Engineer: What is the target?

Analyst: It is L-ornithine N(alpha)-acyltransferase from Rhodobacterales, possibly just one domain of it. The site is mostly helical, bordered by strands and a C-terminal loop.

Engineer: The target sequence is: MLDKYNFDNFTVRLACDLEEIKAAQRLRYDVFIDEMGANPDFVNHNARLEIDKVDDYCDHLLLIDNNKLEKNMGVVGVYRLLPDHKLPSFSDYYSHEEYDLKNLKASGKKIMELSRSCVHKSYRGGTALTYLWAGLSKYVEYNKIEILFGVASFHGTDPSKIASPLSLLYYKYLAPSDLMVNAKSPNKQRMDLVDLHKIDRVEATKQIPSLIKAYLRIGGFVGKDAYIDRAFNTIDVCMVLDLERANLKRLSAYKKENYFND

The starting binder, a nanobody numbered sequentially and not by an antibody scheme, is: QVQLVESGGGLVQAGGSLRLSCAASRSDGLIIRMGWYRQAPGKQRELVADIDINGSTNYADSVKGRFTIARDNAKNTAYLQMNSLKPEDTAVYYCNARVSFFVYISLWGQGTQVTVSS

Predicted complex (target, then binder):
Amino acid sequence: MLDKYNFDNFTVRLACDLEEIKAAQRLRYDVFIDEMGANPDFVNHNARLEIDKVDDYCDHLLLIDNNKLEKNMGVVGVYRLLPDHKLPSFSDYYSHEEYDLKNLKASGKKIMELSRSCVHKSYRGGTALTYLWAGLSKYVEYNKIEILFGVASFHGTDPSKIASPLSLLYYKYLAPSDLMVNAKSPNKQRMDLVDLHKIDRVEATKQIPSLIKAYLRIGGFVGKDAYIDRAFNTIDVCMVLDLERANLKRLSAYKKENYFND
Amino acid sequence: QVQLVESGGGLVQAGGSLRLSCAASRSDGLIIRMGWYRQAPGKQRELVADIDINGSTNYADSVKGRFTIARDNAKNTAYLQMNSLKPEDTAVYYCNARVSFFVYISLWGQGTQVTVSS
Repeated sequence: MLDKYNFDNFTVRLACDLEEIKAAQRLRYDVFIDEMGANPDFVNHNARLEIDKVDDYCDHLLLIDNNKLEKNMGVVGVYRLLPDHKLPSFSDYYSHEEYDLKNLKASGKKIMELSRSCVHKSYRGGTALTYLWAGLSKYVEYNKIEILFGVASFHGTDPSKIASPLSLLYYKYLAPSDLMVNAKSPNKQRMDLVDLHKIDRVEATKQIPSLIKAYLRIGGFVGKDAYIDRAFNTIDVCMVLDLERANLKRLSAYKKENYFND
Repeated sequence: QVQLVESGGGLVQAGGSLRLSCAASRSDGLIIRMGWYRQAPGKQRELVADIDINGSTNYADSVKGRFTIARDNAKNTAYLQMNSLKPEDTAVYYCNARVSFFVYISLWGQGTQVTVSS
């Protein structure tokens, strides 16, 4: 079992029983349903739980505020993690409903889906996210994960309002063919909506959600086409991060910079 | 973006002391471990010392008892106190940090020359 982290008044660890999984699902309800207006078919509105089919197979990485244990067991952040070794033969990843994942599954690498990432709004502006990332980093290393992937979302379903950031992702960050994931019909949405030369990169980058930026910053790619998820009220992209490839690219850039700066 | 800013190298006589410092100018993630590697001409880069976020240290055998590493987590800064320096300690010293930003990433400083004359 992965060891826990303690930072200040926070604990980062995996959920270890049903009540802690429900605490994650309640936070997902508070963020996705109440705050963001999602209305998926399988939500338990009476119990205020955002649930789906894969929850039982996933690990749920929790960020716990030890000063607030009486409120939702202190759970203020969640990353839902589905490594390939926990996926049963009768099921598929959450992303399968939106994207063709055959290239990732055929890679021969250990892959892991990250989904249902959320942090309570009161904790988004502080250091709490860095603690959750420490837990994620340890989990990825411990399980020897080689590819991290998952759906990441823009709010809303009108692609014209995010045409520039979608186009920027397409032109600059599209995955190579061996890592390509393709959005499924009928809800797939082309991303090249604005010519590259017309994009204000600074303003487009400001519109890119933080989870997508986190992937891109460390060398992740975006799959081909977005997906309009009307139930969650989002336009989704599929992010893919091959850790070996990203690390080699980062190391190569360091050596080039040192050569020219010396 | 996180950068490592190094200082404190230079020329010193054998038996002397130097103090290296390495500061992360900004961190979007948590700095799990900081330390120094060194590389002499014609040799492979080797670990000198590191220190994790909890204060646990690791030293190369060749520097034990002479070098001390410490960190100030509030300033995202590590310090390497190098005492009883020997000509064999002559090398470029590279600060390294392991940062948790979404996943673990490794950052390197530009390097600082330490030269110990006999």

What kind of evidence do we have?

Analyst: Every structure and every change in binding here is computed, with nothing measured at the bench. Each mutant is compared with the baseline, the best design up to that point.

Engineer: What does S100A do in the binder's CDR3?

Analyst: S100 rests against target A134 and hydrogen-bonds to S137 and the backbone of W133 and A134. The replacement is predicted to strengthen binding, and becomes the baseline. Alanine keeps only the A134 contact, and binder Y104 loses a backbone hydrogen bond to S137. A small nonpolar group may suit this spot because burying a hydroxyl costs desolvation.

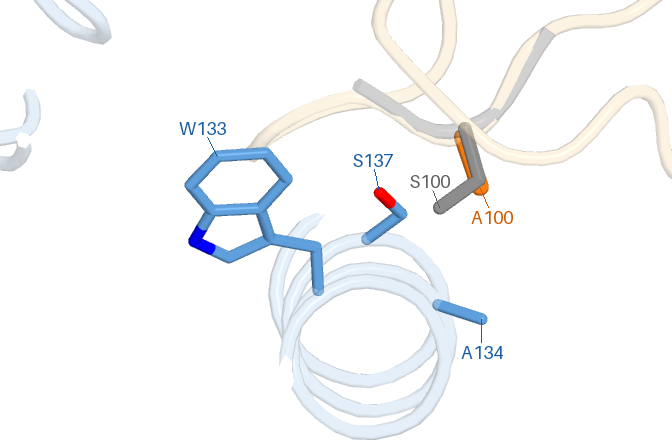
S100A beside target W133, A134 and S137, with the old side chain gray, the new one orange and target residues blue. These views use one predicted model apiece and draw its polar contacts as dashes; the text follows the consensus of the predictions, so the two can differ.

Engineer: What about I32L/A100S/F101Y?

Analyst: I32 in CDR1 grazes target Y5, F7 and A134, A100 sits on A134, and F101 lies against W133, A214, R217 and I218. Predicted affinity falls sharply. L32 has no stable contact, serine recovers its hydrogen bonds, and Y101 keeps the same neighbors, while binder V103 loses a backbone bond to S137. Restoring serine probably costs something, but the three effects cannot be separated.

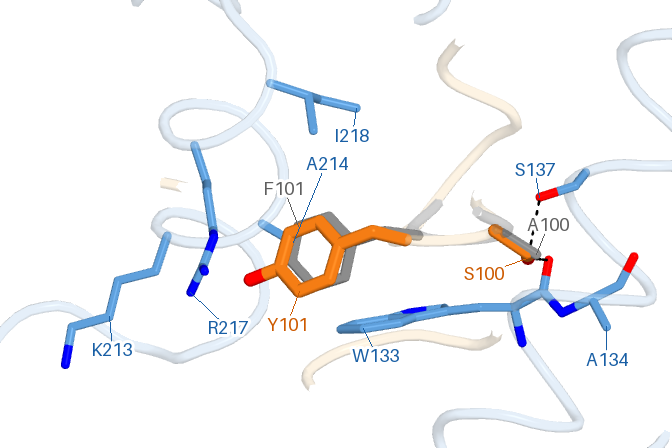
F101Y and A100S with target W133, A134, S137, A214, R217 and I218.

Engineer: And Y104F?

Analyst: Y104 in CDR3 lies along target S137, K138 and E141 and hydrogen-bonds to Y5. The replacement is predicted to be neutral, so the baseline stays. Phenylalanine keeps the packing and gains a backbone bond to S137, but loses the bond to Y5. The hydroxyl appears dispensable.

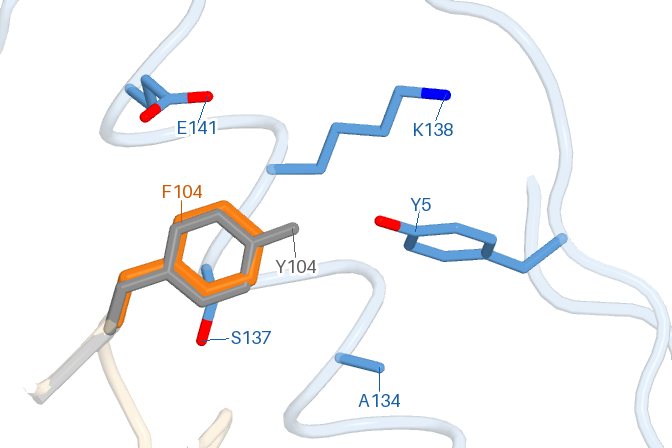
Y104F with target Y5, S137, K138 and E141.

Engineer: How does L30G fare?

Analyst: L30 in CDR1 leans on the target's aromatic F7 and Y131. The mutant is a much poorer predicted binder. Glycine only brushes T130, and the nanobody shifts, bringing its I53 against F7 and its W108 against F260. Removing leucine likely takes away a hydrophobic anchor, and glycine may also loosen the loop.

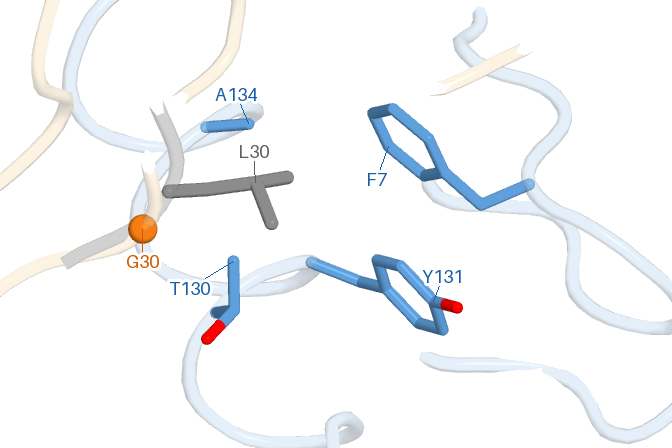
L30G near target F7, T130 and Y131.

Engineer: What happens with N54S/F102K/Y104V?

Analyst: N54 in CDR2 skims target N6, and Y104 lies along S137, K138 and E141. F102 in CDR3 fills a pocket of target L114, W133, L136, L148, L211, A214, Y215 and I218. The combination is predicted to be strongly deleterious, and no reliable binding arrangement emerges. A charged lysine in that oily pocket is a plausible cause, though either other replacement could contribute.

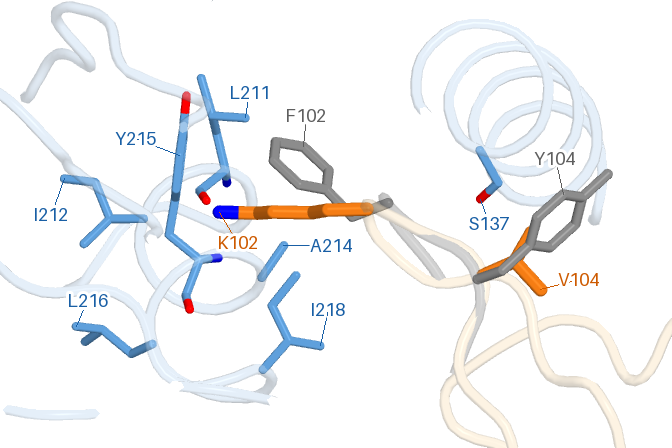
F102K and Y104V laid onto the earlier design's pose, with target S137, L211, A214, Y215 and I218.

Engineer: What about N54F by itself?

Analyst: N54 has only that glancing contact with target N6. Predicted affinity drops steeply, and the nanobody cannot be placed with confidence. So light a contact does not explain this. The ring might crowd the target or disturb the shape of CDR2.

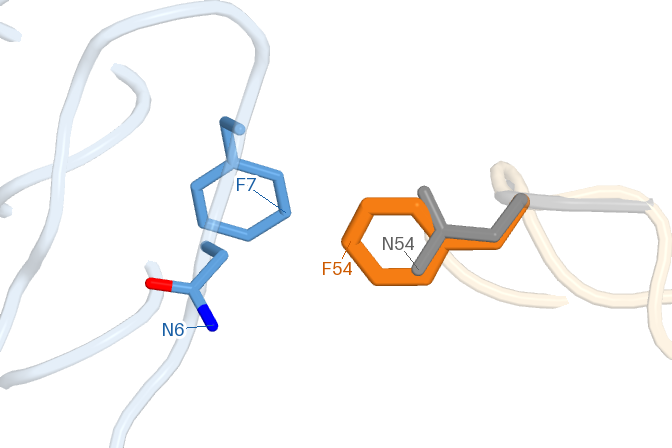
N54F laid onto the earlier design's pose, beside target N6 and F7.

Engineer: And F102L?

Analyst: F102 occupies the hydrophobic pocket around target W133, L136 and Y215. This mutant is a better predicted binder and is the new baseline. Leucine touches W133, L136, L148, A214, Y215 and I218 but no longer L114 or L211, and binder Y104 regains its backbone bond to S137. A smaller, more flexible hydrophobic side chain may let the loop seat more comfortably.

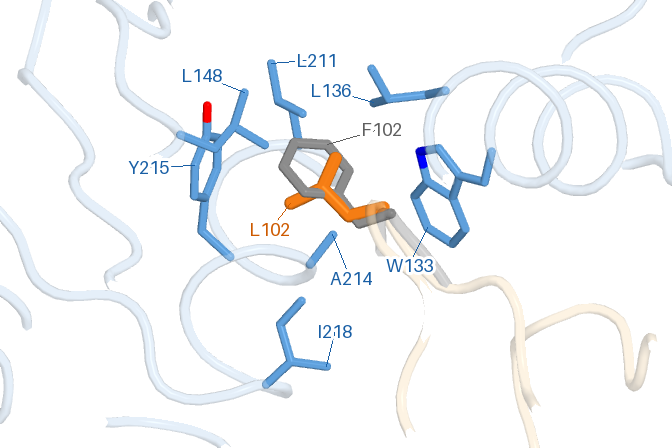
F102L among target W133, L136, L148, L211, A214, Y215 and I218.

Engineer: What does S106N do?

Analyst: S106 in CDR3 has no consistent contact with the target. Predicted affinity is essentially unchanged, and serine stays. Asparagine finds no partner either, which probably explains why this polar swap matters so little.

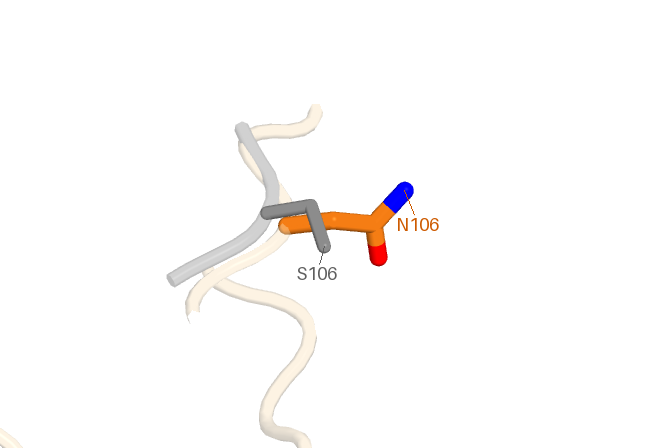
S106N, with no target residue close enough to be drawn.

Engineer: How about L102P?

Analyst: L102 reaches into the pocket as far as target L136 and L148. The replacement is predicted to weaken binding greatly. Proline keeps W133, A214, Y215 and I218 and makes a backbone bond to S137, but misses L136 and L148. Next door, binder V103 loses V140, L241 and its own bond to S137. Proline seems too short for the pocket, and its rigid backbone may displace its neighbor.

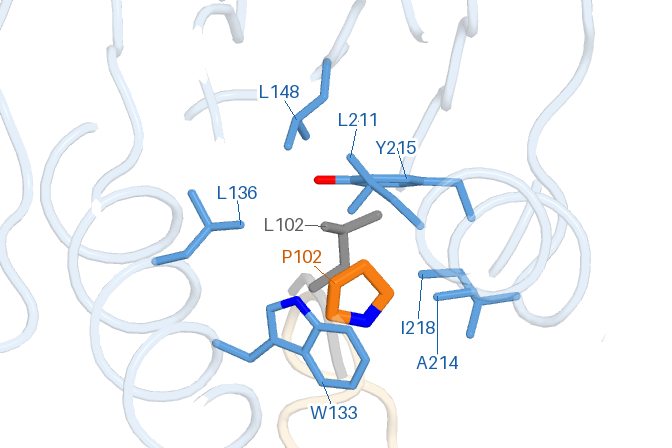
L102P with target W133, L136, L148, A214, Y215 and I218.

Engineer: And I105Y?

Analyst: I105 in CDR3 nestles against target I218 and R250. The tyrosine mutant is a far poorer predicted binder. It touches the same residues, while binder Y104 loses its backbone bond to S137. The contacts hardly account for so large a drop, though the bulky ring may push the loop out of position.

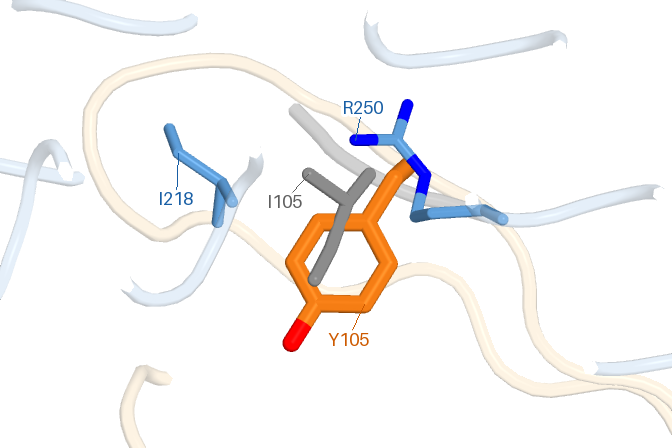
I105Y beside target I218 and R250.

Engineer: What comes of L102D?

Analyst: The baseline's L102 sits among target W133, L136, L148, A214, Y215 and I218. Aspartate is predicted to be severely deleterious. The nanobody adopts a different pose, with D102 out of the pocket and forming a salt bridge to R250. Burying a charge there is presumably too costly, and the salt bridge does not appear to compensate.

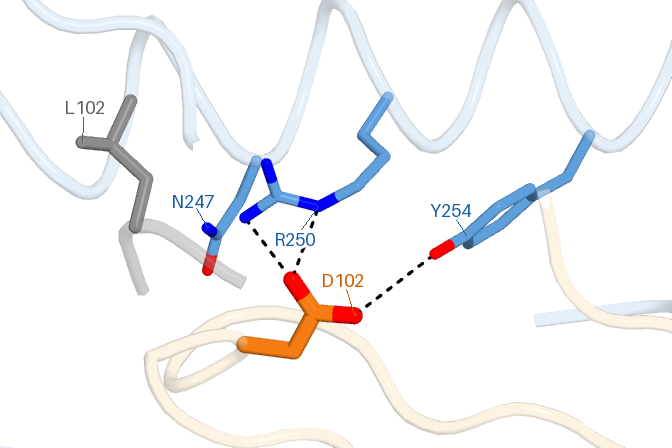
L102D with the old binder laid onto the new pose, near target N247, R250 and Y254.

Engineer: What about I105S?

Analyst: This again replaces the isoleucine lying against target I218 and R250. Predicted affinity falls a long way. Serine loses I218 and scarcely reaches R250, and the backbone bonding to S137 moves from binder Y104 to L102. A short polar side chain probably leaves this nonpolar patch poorly covered.

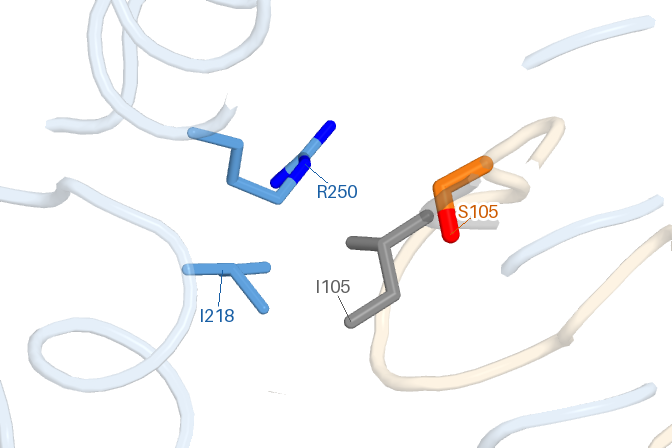
I105S beside target I218 and R250.

Engineer: How does I53Y/F101V/Y104F turn out?

Analyst: I53 in CDR2 just grazes target F7. F101 contacts W133, A214, R217 and I218, and Y104 lies along S137, K138 and E141 while bonding to Y5. The set is predicted to be beneficial, and all three replacements enter the baseline. Y53 settles against F7 and Y131 and hydrogen-bonds to Y131. V101 gives up R217, and F104 gives up Y5. Binder D28 now rests on R217, and I32 on Y5 and F7. Since Y104F alone was predicted to be neutral earlier, the gain probably comes from Y53, V101 or both.

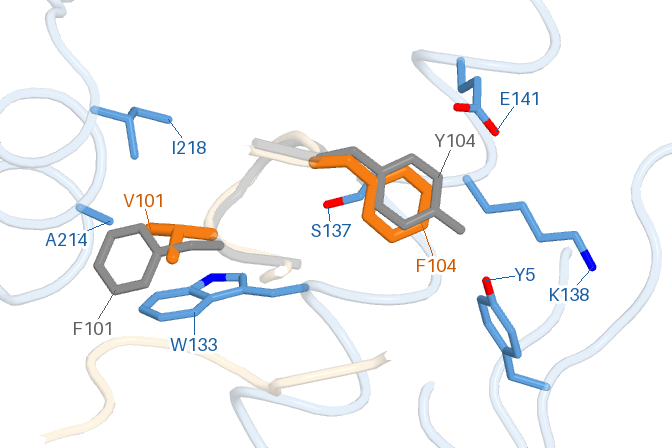
Y104F and F101V with target Y5, W133, S137, K138, E141, A214 and I218.

Engineer: And L30S/Y53H/V103Q?

Analyst: L30 covers target F7, T130 and Y131, and Y53 also engages F7 and Y131. V103 in CDR3 meets V140, L241 and L243, with a backbone bond to S137. The mutant is predicted to weaken binding drastically, and yields no trustworthy pose. Each replacement puts a more polar group against hydrophobic surface. The L30G result makes the loss of leucine a suspect, but no single cause is isolated.

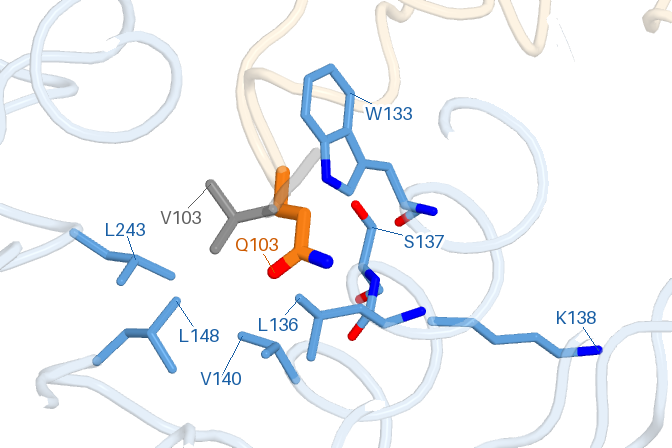
V103Q laid onto the earlier design's pose, near target L136, S137, V140 and L243.

Engineer: What does I105A do?

Analyst: I105 still touches target I218 and R250. The mutant is a poorer predicted binder. Alanine loses both and only brushes L248. Binder F104 loses its backbone bond to S137, and framework R45 and Y94 come away from target F260. Taken with serine and tyrosine, this suggests the position needs a nonpolar side chain of about isoleucine's size.

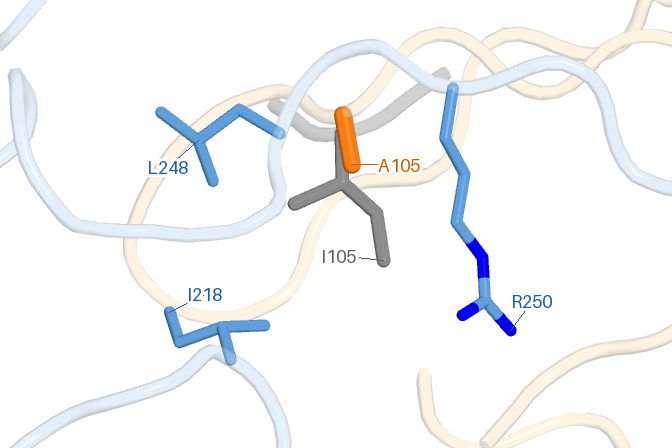
I105A near target I218, L248 and R250.

Engineer: And V101W?

Analyst: V101 sits against target W133, A214 and I218. Predicted affinity falls, so valine stays. Tryptophan adds contact with R217 and a hydrogen bond to the A214 backbone, but binder Y53 loses Y131 and L102 loses a contact with L211. The large ring may gain locally while unseating other parts of the interface.

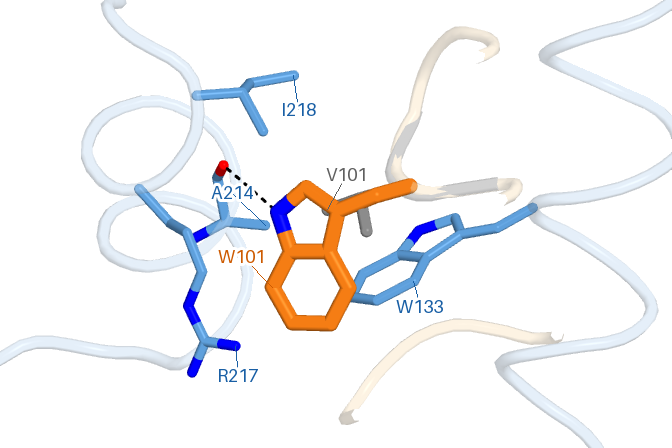
V101W with target W133, A214, R217 and I218.

Engineer: Which design comes out best overall?

Analyst: The one carrying I53Y/S100A/F101V/F102L/Y104F. It is a far better predicted binder than the start, with a confidently modelled interface.

Its sequence is: QVQLVESGGGLVQAGGSLRLSCAASRSDGLIIRMGWYRQAPGKQRELVADIDYNGSTNYADSVKGRFTIARDNAKNTAYLQMNSLKPEDTAVYYCNARVAVLVFISLWGQGTQVTVSS

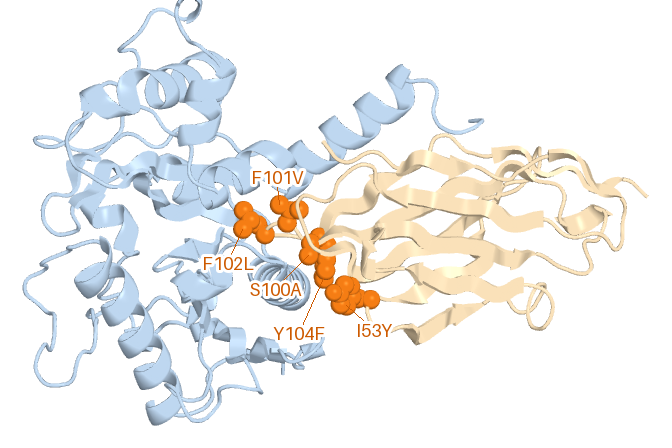
The whole final complex, with the target pale blue, the binder pale orange and side chains that differ from the start as orange spheres.

Engineer: So what does this target want from a binder?

Analyst: The predictions favor a hydrophobic CDR3 of well-matched size. That means alanine at 100 against target A134, leucine at 102 in the pocket by W133 and Y215, and isoleucine at 105 against I218. Valine is preferred to tryptophan at 101, and either phenylalanine or tyrosine serves at 104. Binder L30 covers target F7 and Y131, joined by Y53, whose separate contribution is unknown.

The final model also has binder V103 against target V140, salt bridges from binder D28 and R98 to target R217 and E141, and framework contacts around target F260, none of them tested alone. The predictions argue against charge or proline at 102, glycine at 30, phenylalanine at 54, and small or bulky aromatic side chains at 105. Here, fit appears to matter more than extra hydrogen bonds.